# Side-chain changes in a nanobody against the bS18 alanine N-acetyltransferase

The starting design is a 112-residue nanobody modelled against a sheet face and adjoining loops of the [ribosomal protein bS18]-alanine N-acetyltransferase from Alphaproteobacteria. All structures and binding effects here are computed estimates, not measurements.

Target: MTRPLSPAEMARLHAACFTTPRPWTEAEFADLLSSPLCFALTEDGGLLLGRAVAGEAELLTIAVAQALRRNGLGRRLMQGFLDEAAARGADSAFLEVAASNLAAQALYHAMGFAEAGRRRGYYHSPAGGSEDALILVRSLTKPS

Starting nanobody: EVQLVESGGGLVQAGGSLRLSCVASGIDRELGLMAWYRQPPGNERDWVATILNRKTYYADSVKGRFTVSRDNAKNTLYLQMNSLEPEDTATYYCWDVELKIWGQGTLVTVSS

Predicted complex (target, then binder):
């Protein structure tokens, strides 16, 4: 039986995975988890936070330890997100991702997300430049 | 086969309004997730607005002036464009997010 990660453990995993955008703090995870609209999915070496509001679900963050990438953990977390979002009554899901983050985009496309918006110059890269954010969306109303 | 056809473009003076339509043909169910894009002369295609099942999103440059909507009985997506500016001059395309198909485009020219 895998116990849920604490906000401190989530912050450590997130910090191991992110430099840009900046890693979230323990307090930020604690605040999000205090909301009944938010949900967390965890596995050893992976976490995902989502939020379902007003018939829509947002993927807030997903973090998978580098050593465990490309072994299906990201897909399992994303499938859990889609299932939980639908269970909470969302009929669509969306997320934002850096245009340069090709690995995450490939995962999201494999999970049925498609580009439906772009915010120019939204993210700042470690090299000091800026890059676009993509808005990816998918429907949750099918099948049944 | 599903096809998307835009219409409603034309020449309009700055400050004016236009309503664009995108009619889907060959679809056997309600329209899904849809978006409007535009391509200004000599530039890349740029996102304008997206309509999900219940929520809409707008690019910052058009927020408050443009409204996306749809009529599922007519399989038609709309873009109401108000307070048009010369910078809005572009070919406007509809995009079906799930089917990954583009319309042919309709030209909007805003003169000063």
């Amino acid at each position: 039986m895998t116990r849920p990660l604490s906000p401190a453990e989530m912050a450590r995993l997130h910090a191991a995975c992110f430099t840009t955008p900046r890693p979230w703090t323990e307090a930020e995870f604690a605040d999000l988890l205090s909301s009944p609209l938010c949900f967390a999915l965890t596995e050893d070496g992976g976490l995902l936070l989502g939020r379902a509001v007003a018939g829509e679900a947002e993927l807030l963050t997903i973090a998978v330890a580098q050593a465990l990438r490309r072994n299906g953990l990201g897909r399992r977390l994303m499938q859990g997100f889609l299932d939980e979002a639908a269970a909470r009554g969302a009929d669509s899901a969306f997320l934002e991702v850096a245009a340069s983050n090709l690995a995450a985009q490939a995962l999201y496309h494999a999970m049925g997300f498609a580009e439906a918006g772009r915010r120019r110059g939204y993210y700042h890269s470690p090299a000091g430049g800026s890059e676009d954010a993509l808005i990816l969306v998918r429907s949750l109303t099918k099948p049944s | 086969e599903v096809q998307l056809v835009e219409s409603g473009g034309g020449l309009v003076q700055a400050g004016g309004s236009l309503r664009l339509s995108c009619v889907a043909s060959g679809i056997d169910r309600e329209l899904g997730l849809m978006a409007w894009y535009r391509q200004p002369p000599g530039n890349e295609r740029d996102w304008v607005a997206t309509i999900l099942n219940r929520k809409t999103y707008y690019a910052d440059s058009v927020k408050g002036r443009f409204t996306v909507s749809r009529d599922n009985a007519k399989n038609t997506l709309y873009l109401q464009m108000n307070s048009l500016e010369p910078e809005d001059t572009a070919t406007y395309y509809c995009w079906d997010v799930e089917l990954k198909i583009w319309g042919q485009g309709t030209l909007v020219t805003v003169s000063s």

Numbering is sequential along each chain. The nanobody's Leu33, Leu52 and Val97 surround target Val137, while Trp47 and Thr50 hydrogen-bond to the backbone of target Ala116. Its Asp46 and Arg54 form salt bridges with target Arg120 and Asp91, respectively. Each design is made from, and compared with, the best so far, called the parent.

## Design 1: Arg54→Tyr + Val97→Met

For binding to the target, Arg54→Tyr + Val97→Met is predicted to be detrimental. The variant has no reliable placement. Tyrosine cannot replace the CDR2 salt bridge to target Asp91, and methionine may crowd the CDR3 contact with target Ala116 and Val137. Either could be responsible.

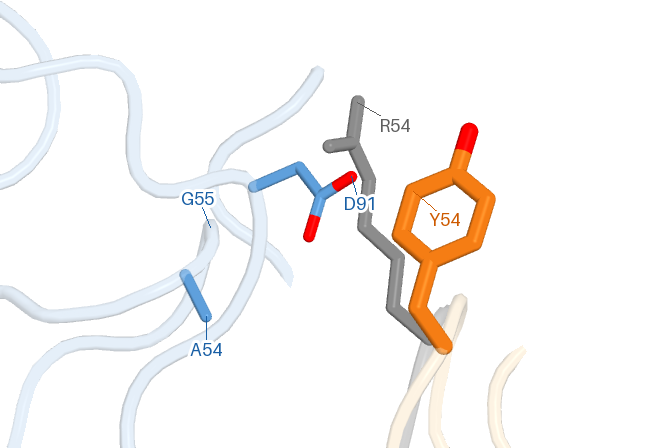
Arg54→Tyr overlaid on the parent's pose near target Gly55 and Asp91, with the old side chain gray, the new one orange and target residues blue. These views use one predicted model apiece and draw its polar contacts as dashes; the discussion ignores those that don't recur across predictions.

## Design 2: Arg29→Gln + Val97→Arg

Variant Arg29→Gln + Val97→Arg behaves as a compromised binder in the model, and its position is uncertain. Arg29, in CDR1, has no consistent partner in the parent. Val97 lies against nonpolar target Ala116 and Val137, plausibly a poor setting for a long, charged side chain.

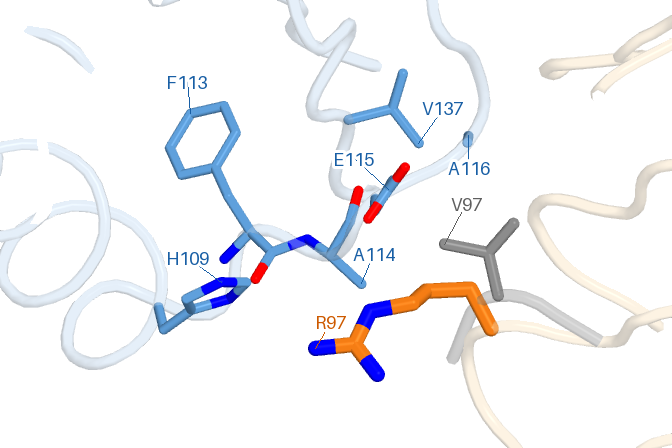
Val97→Arg overlaid on the parent's pose near target Ala114, Ala116 and Val137.

## Design 3: Arg29→Lys + Asn53→Asp

The Arg29→Lys + Asn53→Asp variant is a weaker predicted binder than the parent, with no dependable binding geometry. Lysine preserves the charge at 29. Asn53, in CDR2, hydrogen-bonds to the backbone of target Asp91, and aspartate may be repelled there, although neither change is isolated.

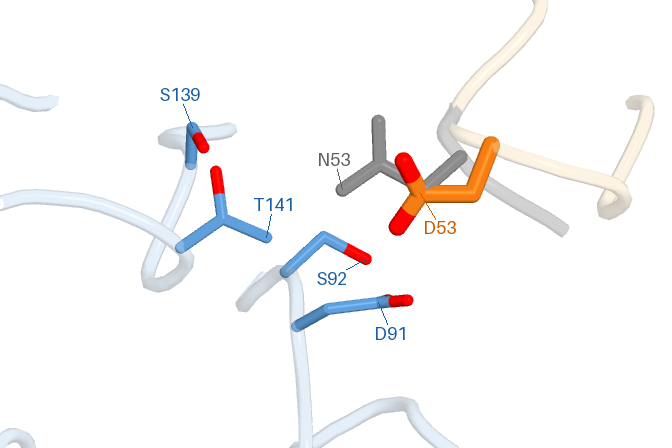
Asn53→Asp overlaid on the parent's pose near target Asp91 and Ser92.

## Design 4: Tyr57→Gln

The Tyr57→Gln variant's predicted affinity sinks below the parent's. Tyr57, in CDR2, only grazes target Phe94, yet the variant cannot be placed with confidence. Polar glutamine may be a poor neighbour for that aromatic ring.

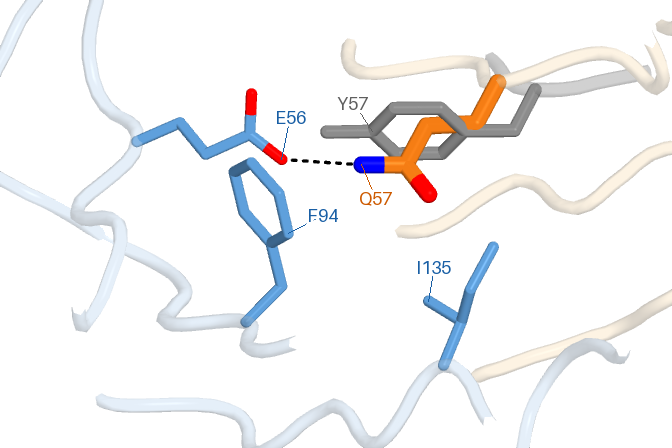
Tyr57→Gln near target Glu56, Phe94 and Ile135.

## Design 5: Asn53→His

After Asn53→His, the nanobody is expected to bind much more tightly. Histidine keeps the hydrogen bond to the backbone of target Asp91 and extends the contact to Ser92. Its ring probably covers more of this polar edge without giving up hydrogen bonding. This design becomes the parent.

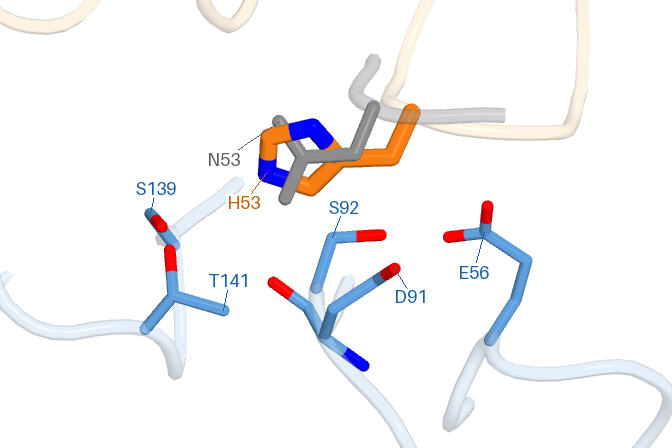
Asn53→His near target Asp91 and Ser92.

## Design 6: His53→Ser

His53→Ser is computed to be detrimental to binding. Serine hydrogen-bonds to target Glu56 and Ser92, but gives up histidine's packing and its bond to Asp91. In this parent, the new bonds apparently do not compensate.

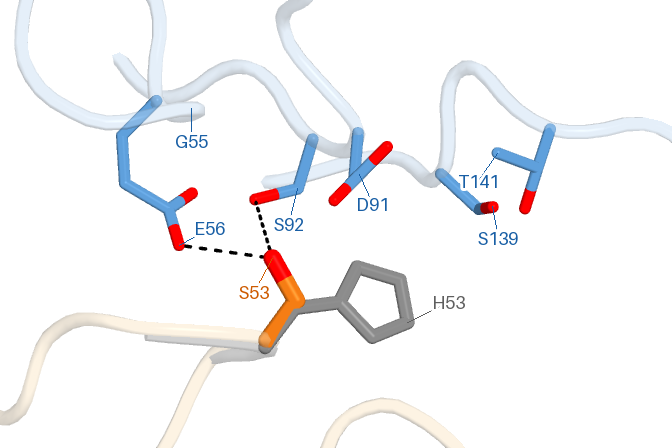
His53→Ser near target Glu56, Asp91 and Ser92.

## Design 7: Tyr58→Gly + Glu98→Leu

Variant Tyr58→Gly + Glu98→Leu is modelled as a severely compromised binder with no clear orientation. In the parent, the backbone of CDR2 Tyr58 hydrogen-bonds to target Arg119, and CDR3 Glu98 brushes target Ser139. Glycine may loosen that backbone and leucine removes a polar group, but their effects cannot be separated.

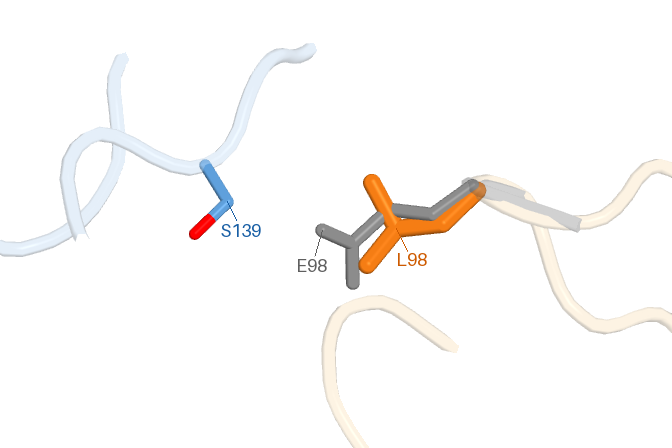
Glu98→Leu overlaid on the parent's pose near target Ser139.

## Design 8: Leu33→His + His53→Gly

Set against the parent, Leu33→His + His53→Gly is a far weaker predicted binder, and its placement is unresolved. A polar ring replaces the CDR1 leucine resting on target Val137 and Arg138, while glycine removes the side chain meeting target Asp91 and Ser92. Both losses may contribute.

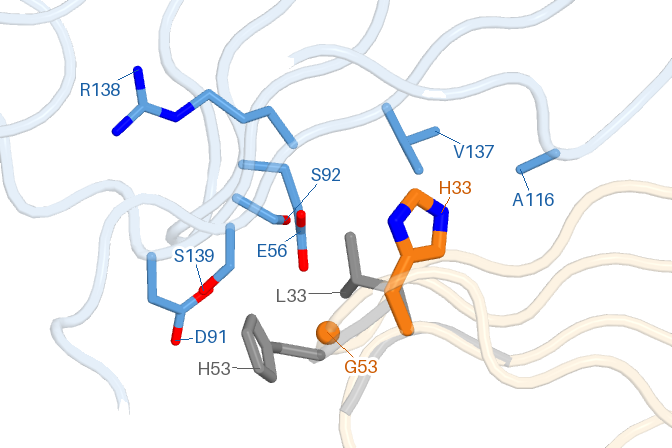
Leu33→His + His53→Gly overlaid on the parent's pose near target Asp91, Ser92, Val137 and Arg138.

## Design 9: Leu52→Arg

The computed affinity of Leu52→Arg falls far below the parent's, and no trustworthy complex emerges. In the parent, this CDR2 leucine sits against target Phe94 and Val137. Burying a charge on that hydrophobic patch is probably costly, even with target Glu56 nearby.

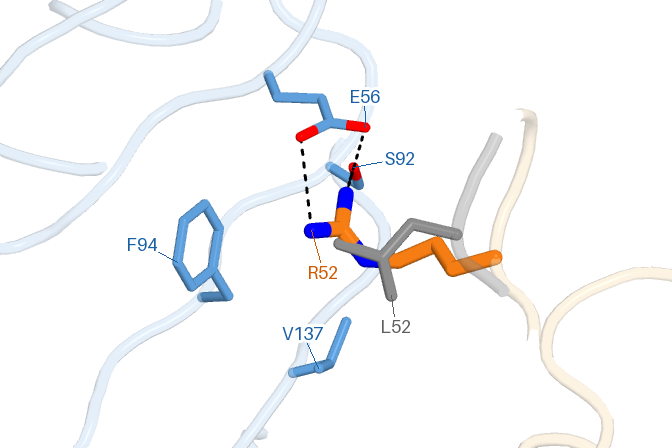
Leu52→Arg near target Glu56, Phe94 and Val137.

## Design 10: Arg29→Gln

After Arg29→Gln, the nanobody is predicted to bind about as before. A glancing contact with target Ser144 gives way to one with Lys142, and the nanobody's Val97 loses contact with target Val137. Position 29 appears peripheral, which points to Val97→Arg as the likelier problem in design 2. The parent is unchanged.

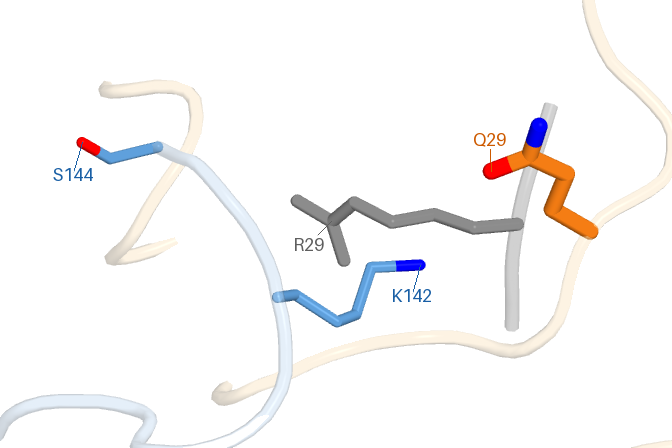
Arg29→Gln near target Lys142 and Ser144.

## Design 11: Val97→Asp

For binding, Val97→Asp is predicted to be strongly detrimental. Valine nestles against target Ala114, Ala116 and Val137, whereas the aspartate variant has no reliable placement. Since the two side chains are similar in size, the likely cost is a charge on a nonpolar surface.

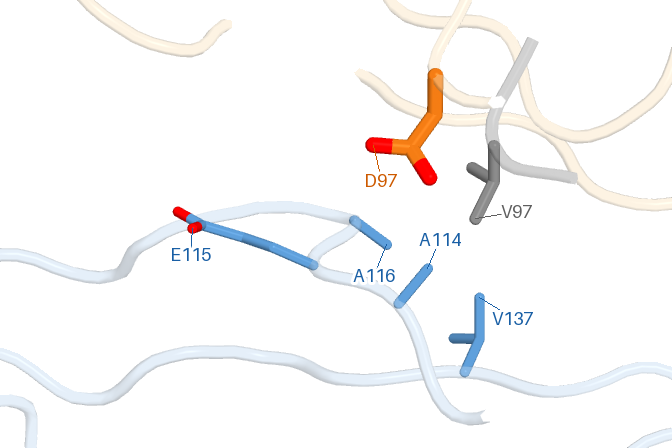
Val97→Asp near target Ala114, Ala116 and Val137.

## Design 12: Ala35→Gly

Variant Ala35→Gly behaves as a badly compromised binder in the model. Its slight CDR1 contact with target Ala116 disappears, and the nanobody's Trp47 and Tyr58 both lose target Arg119. Trp47 and Thr50 gain packing against target Ala116, as Leu33 does against target Ser139. The methyl group may brace the binding face, but these shifts do not fully explain so large a drop.

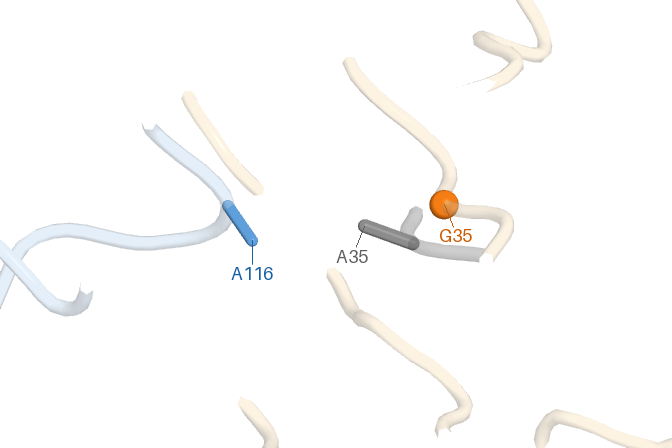
Ala35→Gly near target Ala116.

## Design 13: Tyr57→Asp

The Tyr57→Asp variant is a much weaker predicted binder than the parent, with an uncertain position. In this parent, Tyr57 rests on target Phe94. Together with the glutamine result, this suggests that the site favors a side chain with substantial nonpolar surface.

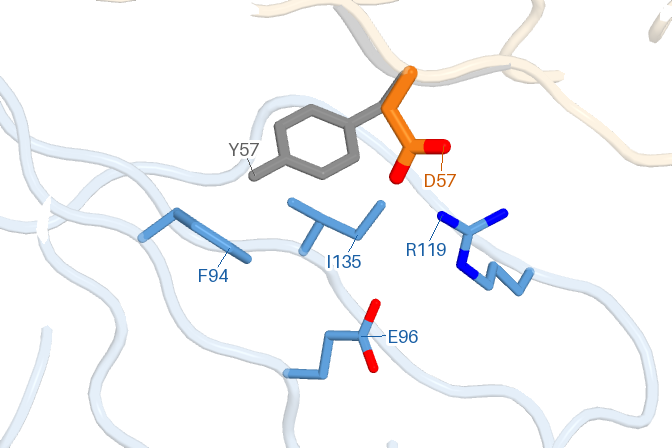
Tyr57→Asp overlaid on the parent's pose near target Phe94, Glu96 and Ile135.

## Design 14: Leu52→Pro + Tyr57→Leu

The modelled affinity of Leu52→Pro + Tyr57→Leu drops far below the parent's. Leu57 maintains the contact with target Phe94, but Pro52 leaves target Phe94 and Val137 and meets only Glu56. Proline is the likelier cause, being short and restrictive to the backbone, though it is not isolated here.

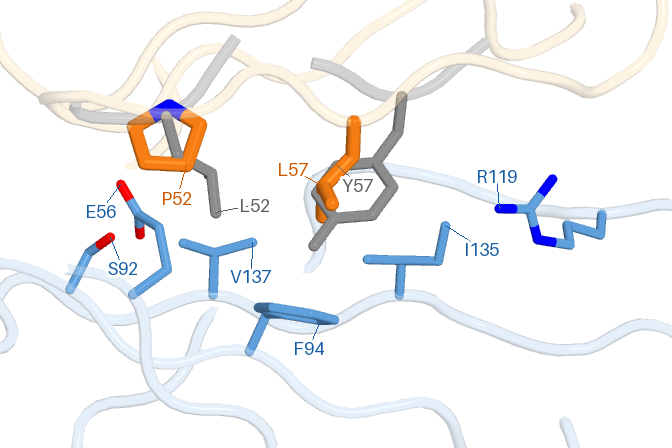
Leu52→Pro + Tyr57→Leu near target Glu56, Phe94 and Val137.

## Design 15: Lys55→Val + Tyr57→Leu

After Lys55→Val + Tyr57→Leu, the nanobody is expected to bind more tightly. Val55, in CDR2, still lies against target Glu56 but lacks the backbone hydrogen bond made by Lys55. Leu57 lightly touches target Phe94 and Ile135, and Leu33 gains contact with target Ser139. These contacts do not clearly explain the gain, and neither change can be credited alone. Both carry forward in the new parent.

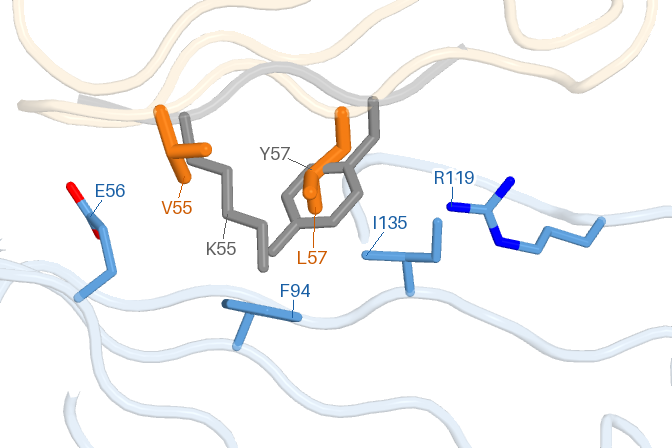
Lys55→Val + Tyr57→Leu near target Glu56, Phe94 and Ile135.

## Design 16: Glu30→Pro + Leu52→Pro

Glu30→Pro + Leu52→Pro is computed to be highly detrimental. Position 30, in CDR1, has no consistent partner before or after. Pro52 keeps target Glu56 and Val137 but loses Phe94. The nanobody's His53 also loses a hydrogen bond to target Ser139, and Arg54 leaves target Gly55. This suggests a disturbed CDR2, although Pro30 may contribute too.

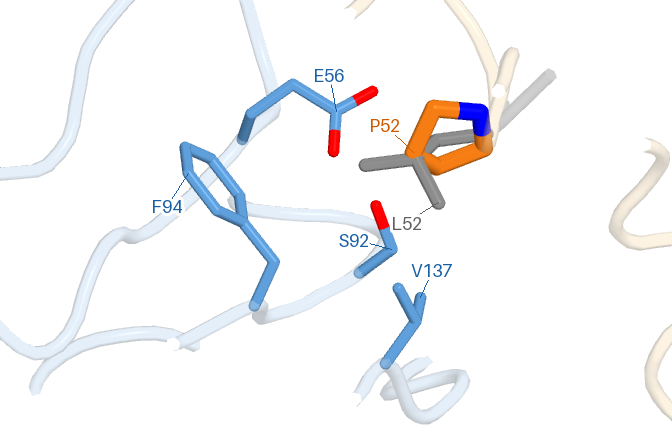
Leu52→Pro near target Glu56, Phe94 and Val137.

## Design 17: His53→Ser

With Val55 and Leu57 present, variant His53→Ser is modelled as roughly equivalent to the parent. Serine keeps contact with target Asp91 and trades histidine's Ser92 packing and Ser139 hydrogen bond for a backbone hydrogen bond with Glu56. The nanobody's Arg45 gains a backbone hydrogen bond with target Arg120, and Arg54 reaches target Ala54. The exchanges appear to balance, and the parent stays.

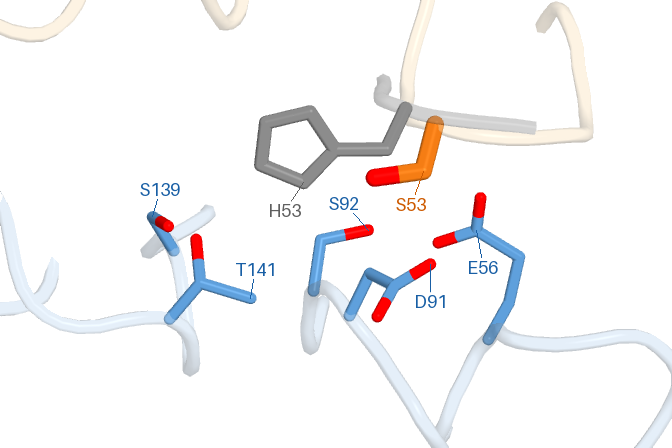
His53→Ser near target Glu56, Asp91, Ser92 and Ser139.

## Design 18: His53→Ser + Val55→Lys

The His53→Ser + Val55→Lys variant is a stronger predicted binder than the parent and replaces it. Ser53 exchanges histidine's contacts for backbone hydrogen bonds with target Glu56 and Ser92. Lys55 lies against target Glu56 as valine did, now with a complementary charge. In the framework, Glu44 gains a salt bridge and Arg45 a backbone hydrogen bond, both with target Arg120.

This design differs from design 17 only by Lys55, and from design 6 only by Leu57. Serine at 53 therefore appears to pay off when both are present.

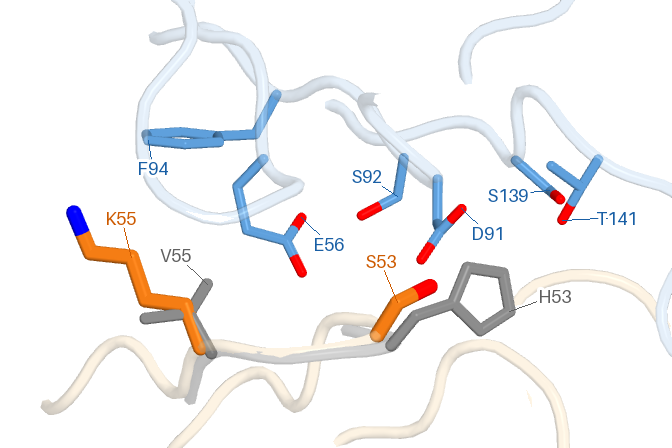
His53→Ser + Val55→Lys near target Glu56, Asp91 and Ser92.

## The final design

Design 18 is the best overall. It differs from the start by Asn53→Ser + Tyr57→Leu and is predicted to bind far better, with a confidently modelled interface.

Final nanobody: EVQLVESGGGLVQAGGSLRLSCVASGIDRELGLMAWYRQPPGNERDWVATILSRKTLYADSVKGRFTVSRDNAKNTLYLQMNSLEPEDTATYYCWDVELKIWGQGTLVTVSS

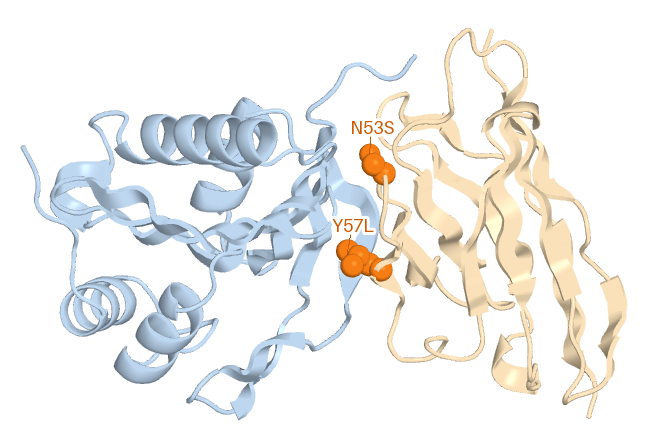
The final complex, with the target pale blue, the nanobody pale orange and side chains that differ from the start as orange spheres.

## What the target wants

The predictions favor a nonpolar centre, with the nanobody's Leu33, Leu52 and Val97 around target Val137, and Leu52 and Leu57 against target Phe94. They disfavor charge at 52, 57 or 97, glutamine at 57 and glycine in place of Ala35. Both designs with proline at 52 also fare poorly.

At the polar edge around target Glu56, Asp91 and Ser92, they favor hydrogen bonding from position 53: histidine, or serine when Lys55 and Leu57 accompany it. Position 29 tolerates glutamine.

The remaining anchors are not tested singly, but the final model supports keeping them. The nanobody's Tyr37, Trp47 and Thr50 hydrogen-bond to the target backbone at Ala116 and Gly117, and the Tyr58 backbone bonds to target Arg119. Around the rim, the modelled interface favors complementary charges: Arg54 for target Asp91, Asp60 for target Arg119, and Glu44 and Asp46 for target Arg120.